# Side-chain swaps in a nanobody against UPF0235 protein ENR92_05010

The starting design is a 117-residue nanobody modelled against UPF0235 protein ENR92_05010 from a Deltaproteobacteria bacterium. It sits on the target mainly through CDR2 and CDR3, with help from its framework.

Target: MARTFWVNVKPRARREAVVRRAQDEFLVTIHAPPADGEANRRLIELLAEFFHTAKSNIRILRGQKSRRKLIQVD

Starting nanobody: QVQLVESGGGLVQPGGSLRLSCAASRSISSFLVVGWYRQAPGKERESVASHMSGRPIRYADSVKGRFTISRDNAKNTVYLQMNSLKPEDTAVYYCTTIDFSSLEKSWGQGTQVTVSS

Computed backbone of the complex, before any changes:
């Protein structure tokens, strides 16, 4: 069964982290700049590592070009 | 808060076997993910095995064919069967879970596995 949650992305961060803020909300800090697809690619990598699962199980449902994104893990 | 308690670690000769257990404080059917990480001294923590509900089990390439993750829902226990152990498998092994409802990630205290002559 799929699980969805919100992520706020902070690009150009000194430290990368996945931090749970609430039941359905995370803060993810990434080194990568916000441009292009690089930040999204790194976001998926960090979330897959956090959820201990494959990158293919992580999808951005909404907010492809926004720092606030709706994510599905399944 | 889920409590996870690992056991089954110890000292074993190369080629030997161990079975690690991870007892959970509640039903393991409520977890989105169960898995095992390991960390050797001076190295970064690495994934060993994981099982997301409804998806294929995943193993690190270095342990495929030698390690098997499994679970017993009646006992609320996750296992890691470790066969053909090598010195490079020496590490502290951690059970991990992700709760389906809260998405909280939990870790056990770790159990030491030492593979040495």
């Amino acid at each position: 069964m799929a699980r969805t949650f919100w992520v706020n992305v902070k690009p150009r961060a000194r430290r990368e982290a996945v931090v749970r803020r609430a039941q359905d909300e995370f803060l993810v800090t990434i080194h990568a700049p916000p441009a292009d697809g690089e930040a999204n690619r790194r976001l998926i990598e960090l979330l897959a590592e956090f959820f201990h699962t494959a990158k293919s199980n992580i999808r951005i449902l909404r907010g492809q070009k926004s720092r606030r994104k709706l994510i599905q893990v399944d | 808060q889920v409590q996870l308690v690992e056991s089954g670690g110890g000292l074993v000769q190369p080629g030997g076997s161990l079975r690690l257990s991870c007892a959970a404080s509640r039903s393991i059917s409520s977890f989105l993910v169960v898995g095992w990480y390991r960390q050797a001294p001076g190295k970064e923590r690495e994934s060993v095995a994981s099982h997301m509900s409804g998806r294929p089990i995943r193993y690190a390439d270095s342990v495929k064919g030698r390690f098997t993750i499994s679970r017993d829902n009646a006992k609320n226990t996750v296992y890691l069967q470790m066969n053909s152990l090598k010195p490079e498998d020496t590490a502290v092994y951690y059970c991990t879970t992700i709760d389906f409802s809260s998405l909280e990630k939990s870790w056990g205290q770790g159990t030491q596995v030492t593979v040495s002559s």

Numbering runs sequentially along each chain, without an antibody scheme. CDR3 lies across the target's Arg3 and a group of phenylalanines, CDR2 reaches target Asn57 and Asp74, and both loops join the framework around target His52. All structures and outcomes here are computed, and none has been confirmed by experiment.

## I98K

The nanobody's Ile98, in CDR3, rests against target Phe50 and Phe51. What happens with lysine there?

The mutant is a far poorer predicted binder, with no reliable placement on the target. Burying a charge against aromatic rings is probably costly.

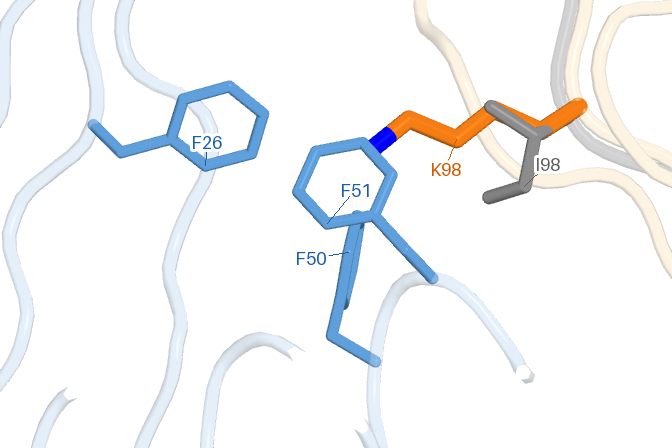
I98K laid onto the earlier pose near Phe26, Phe50 and Phe51, with the old side chain gray, the new one orange and target residues blue. Here and below, any dashes link polar atoms that lie close in one sampled model; the text counts only contacts that most of the models share.

## S50Q, F100L and S102E

Binder Ser50 hydrogen-bonds to the backbone of target His52, Phe100 lies against target Met1 and Arg3, and Ser102's backbone bonds to target Arg20. What comes of changing them together?

The combination is predicted to be severely damaging and leaves the pose uncertain. This mutant alone cannot apportion the blame.

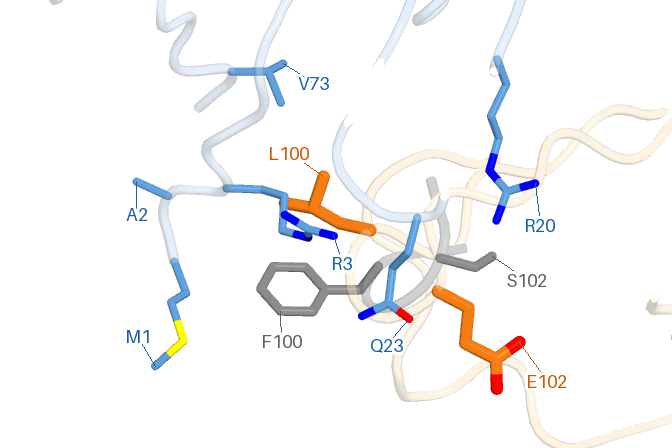
F100L and S102E on the earlier pose, near target Met1, Arg3 and Arg20.

## L103G

CDR3's Leu103 nestles among target Arg3, Phe5, Phe26 and Phe51. How does glycine fare?

It makes a much poorer predicted binder, without a dependable pose. Glycine likely leaves a hydrophobic hollow empty and loosens the loop.

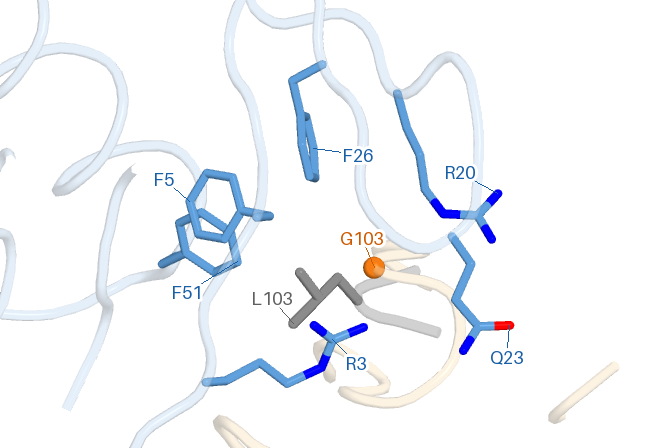
L103G on the earlier pose, among target Arg3, Phe5, Phe26 and Phe51.

## L103Q

And if glutamine takes Leu103's place among those target rings?

This too is predicted to be highly damaging, and no clear pose emerges. Since glutamine keeps comparable bulk, the site appears to need nonpolar character.

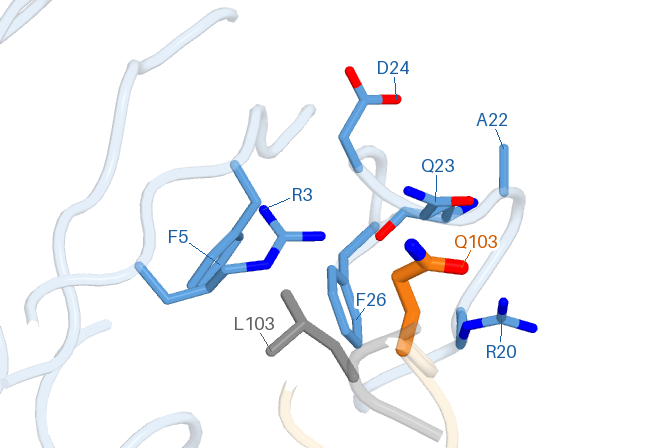
L103Q on the earlier pose, near target Arg3, Phe5 and Phe26.

## L32A

Leu32, in CDR1, only grazes target Val73. What does trimming it to alanine do?

The result is a poorer predicted binder. Ala32 has no lasting contact, and despite gains elsewhere, binder Met52 loses target Thr53, Val73 and Asp74. Leucine may help hold CDR2 in position.

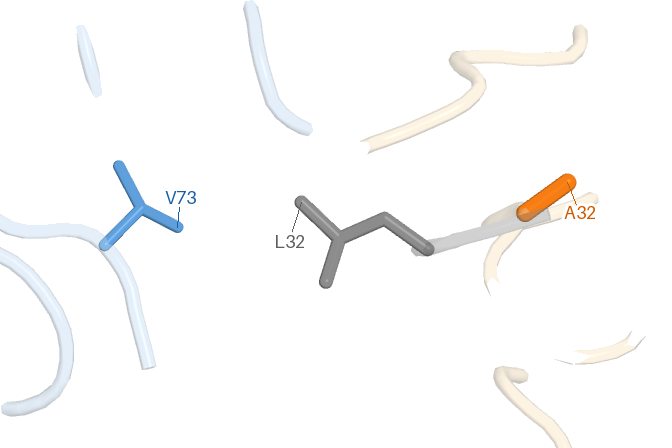
L32A beside target Val73.

## R55P

CDR2's Arg55 lies against target Asn57 and Asp74, hydrogen-bonding to the former and to the latter's backbone. How does proline compare?

The swap is predicted to be very damaging, leaving the placement unresolved. Proline cannot donate those bonds and may also distort the loop.

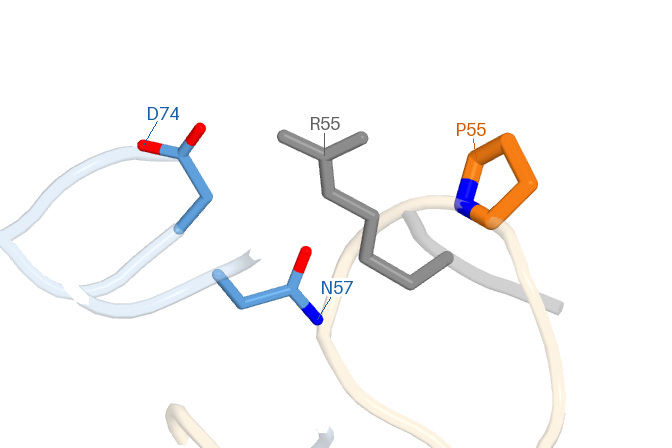
R55P beside target Asn57 and Asp74.

## S102A

Binder Ser102 bonds to target Arg20 through its own backbone. What follows when alanine replaces it?

The mutant is a far poorer predicted binder and has no trustworthy pose. The contacts do not explain this, since alanine keeps the same backbone atoms.

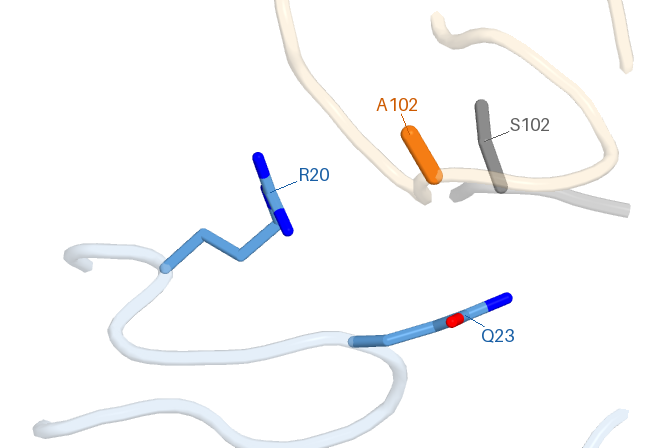
S102A near target Arg20 and Gln23.

## L32S, G35P and R58P

The binder's Leu32 and Gly35 brush target Val73 and His52 respectively, while its Arg58 leans on target Thr53 and Ala54. What do a serine and two prolines bring?

Together they are predicted to be strongly damaging, with no settled arrangement. The prolines might strain the fold, but the effects cannot be separated.

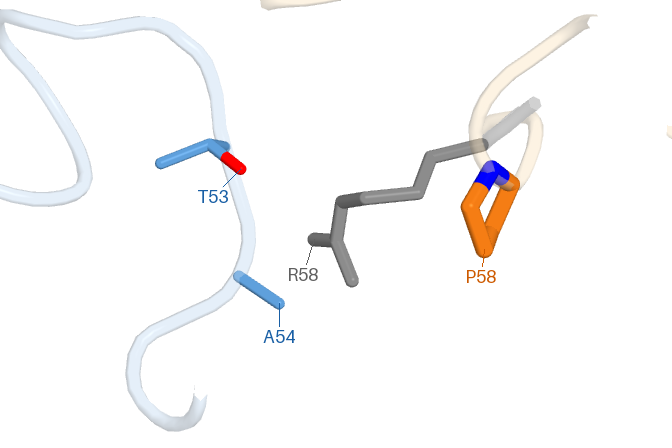
R58P on the earlier pose, beside target Thr53 and Ala54.

## S102E

What does glutamate alone do at binder Ser102, whose backbone meets the target's positively charged Arg20?

A much poorer predicted binder results, its pose in doubt. With alanine also unfavorable, serine's small polar side chain may be shaping the CDR3 turn.

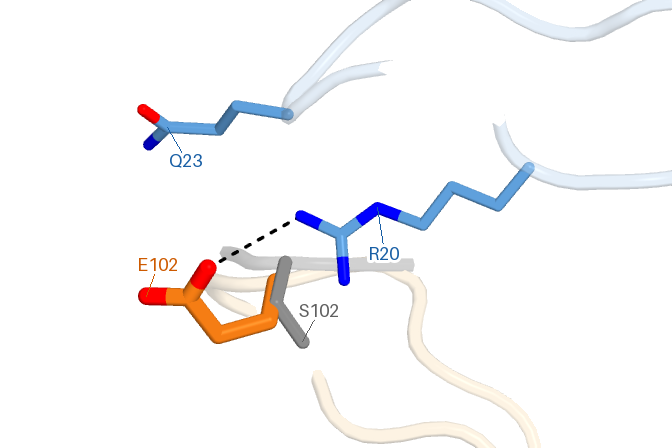
S102E near target Arg20 and Gln23.

## G35Q

Binder Gly35 scarcely reaches target His52. What if it gains a glutamine side chain?

The addition is predicted to be severely damaging, and no convincing complex forms. There may be too little room beside the histidine.

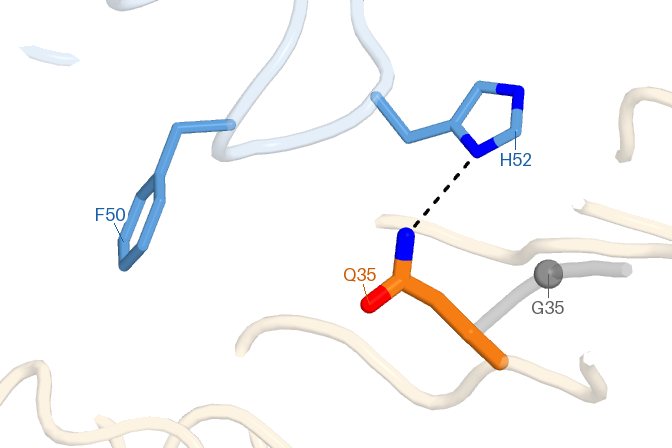
G35Q near target Phe50 and His52.

## F100Y

CDR3's Phe100 covers target Met1 and Arg3, and its backbone bonds to that arginine. What difference does tyrosine make?

The swap is predicted to be tolerated, with essentially no change. Tyr100 makes the same contacts, suggesting that its hydroxyl adds little. The starting design remains the best so far.

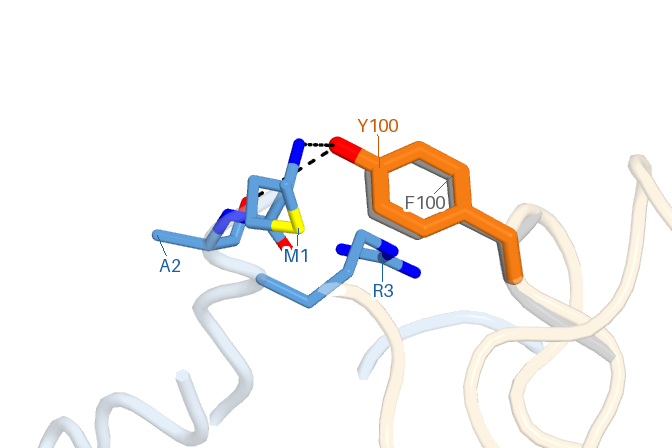
F100Y beside target Met1, Ala2 and Arg3.

## M52S, R55S and T96S

Binder Met52 touches target Thr53, Asn57, Val73 and Asp74. The binder's Arg55 bonds to target Asn57 and Asp74, and its Thr96 to target His52. How does serine do at all three?

This mutant is a far poorer predicted binder that cannot be placed with confidence. Shortening the CDR2 side chains plausibly removes packing, though no swap is isolated.

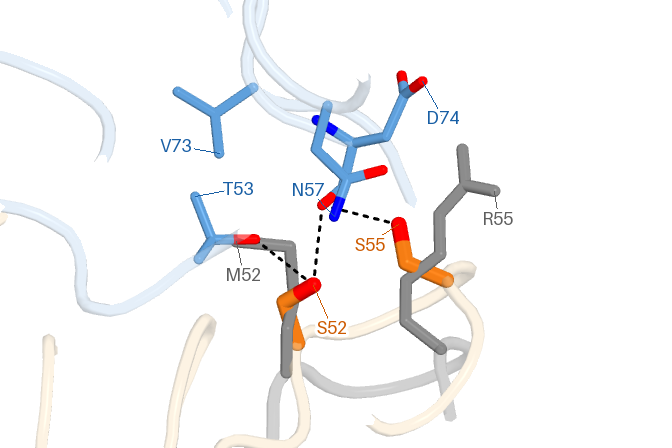
M52S and R55S near target Thr53, Asn57, Val73 and Asp74.

## M52L

What about leucine for binder Met52, against target Thr53, Asn57, Val73 and Asp74?

It gives a better predicted binder and is carried forward. Leu52 keeps the same partners. Binder Leu32 picks up target Phe51 as Leu103 lets go of it, and binder Arg55 loses its bond to target Asp74. The less flexible leucine may fill the site at a lower cost in ordering.

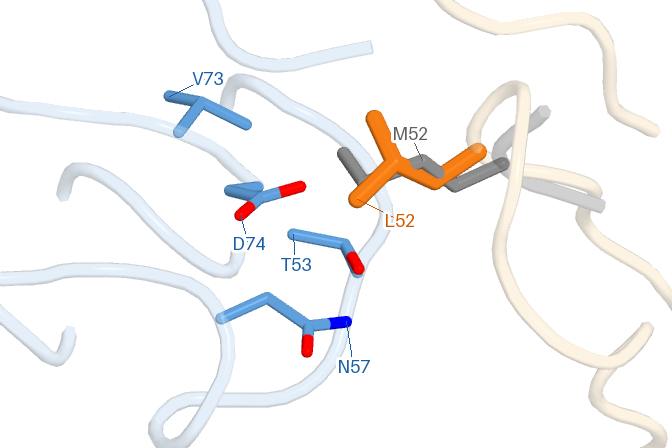
M52L among target Thr53, Asn57, Val73 and Asp74.

## T96D

In the best design so far, CDR3's Thr96 only skims target His52. What does aspartate do here?

The swap is predicted to be advantageous, and it is kept alongside M52L. Asp96 hydrogen-bonds to the histidine and presses against it, and binder Val33 now touches it too. A carboxylate is probably a better acceptor for the ring's NH.

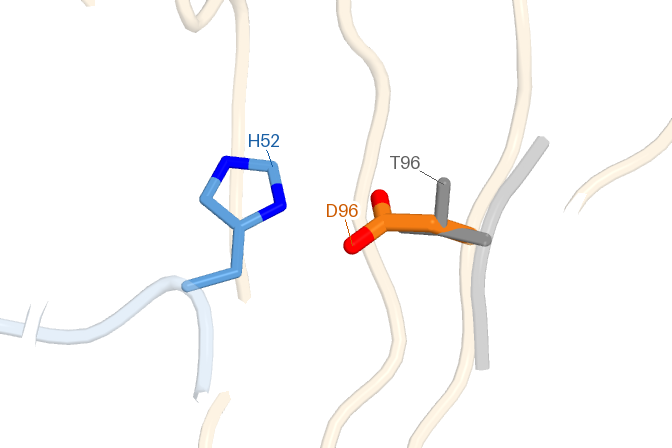
T96D beside target His52.

## S50A

Binder Ser50 touches target His52 and bonds to its backbone. What happens without the hydroxyl?

The mutant is a poorer predicted binder than the best design so far, so serine stays. Ala50 keeps the touch but loses the bond. The framework gains contacts while binder Leu52 leaves target Asn57, Val73 and Asp74, suggesting that the nanobody tilts away from that patch.

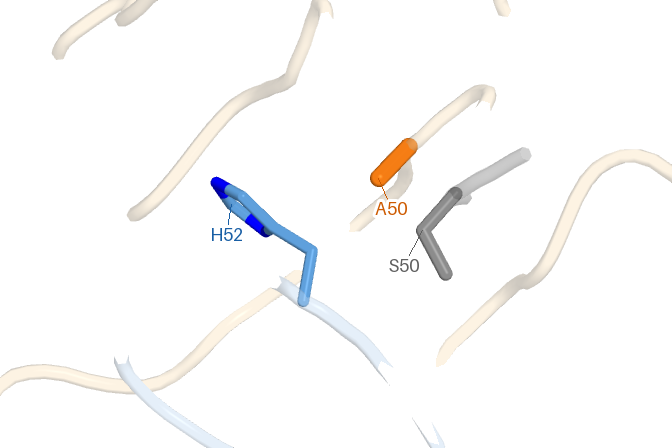
S50A beside target His52.

## I28V, V33T and I98V

In the binder, Ile28 has no lasting target contact, Val33 meets target His52, and Ile98 rests on target Phe50 and Phe51. How do these conservative swaps add up?

The set is predicted to be advantageous, and all three are kept. Val28 remains out of steady contact, Thr33 bonds to the backbone of target Phe51, and Val98 retains only Phe51. The new bond may help, but no swap can be credited alone. Binder Ser50 loses its bond to target His52, so that bond seems dispensable in this setting.

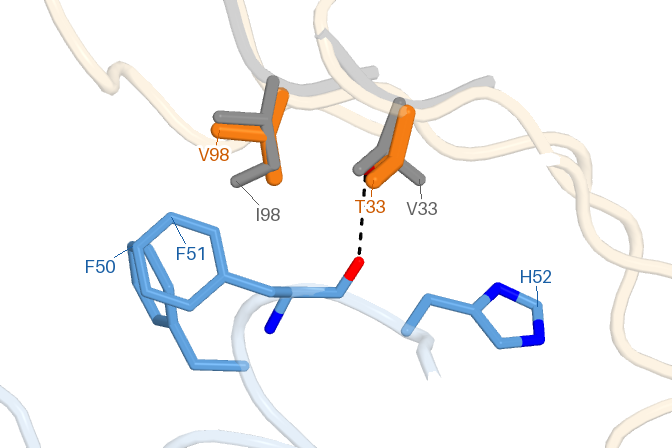
I98V and V33T near target Phe50, Phe51 and His52.

## What the target wants

The best design overall carries I28V, V33T, M52L, T96D and I98V. It is a far better predicted binder than the start, with a confidently modelled interface.

Final nanobody: QVQLVESGGGLVQPGGSLRLSCAASRSVSSFLTVGWYRQAPGKERESVASHLSGRPIRYADSVKGRFTISRDNAKNTVYLQMNSLKPEDTAVYYCDTVDFSSLEKSWGQGTQVTVSS

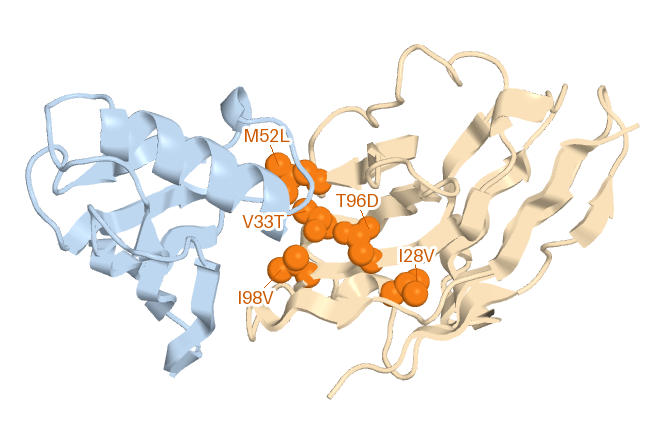
The final complex, with the target pale blue, the binder pale orange and the changed side chains as orange spheres.

The predictions favor nonpolar side chains against the target's phenylalanines: leucine at binder position 103, and valine or isoleucine at 98. Near target Val73 they favor the binder's Leu32 and Leu52, with its Arg55 reaching target Asp74. Around target His52 they favor compact polar binder residues, notably Asp96 and Ser50, with Thr33 a possible contributor nearby. Phenylalanine or tyrosine serves at binder position 100, against target Met1 and Arg3.

In the binder, the predictions argue against lysine at 98, glycine or glutamine at 103, proline at 55 and trimming Leu32. They also favor keeping Gly35 and Ser102, small residues that appear to matter more than their contacts suggest.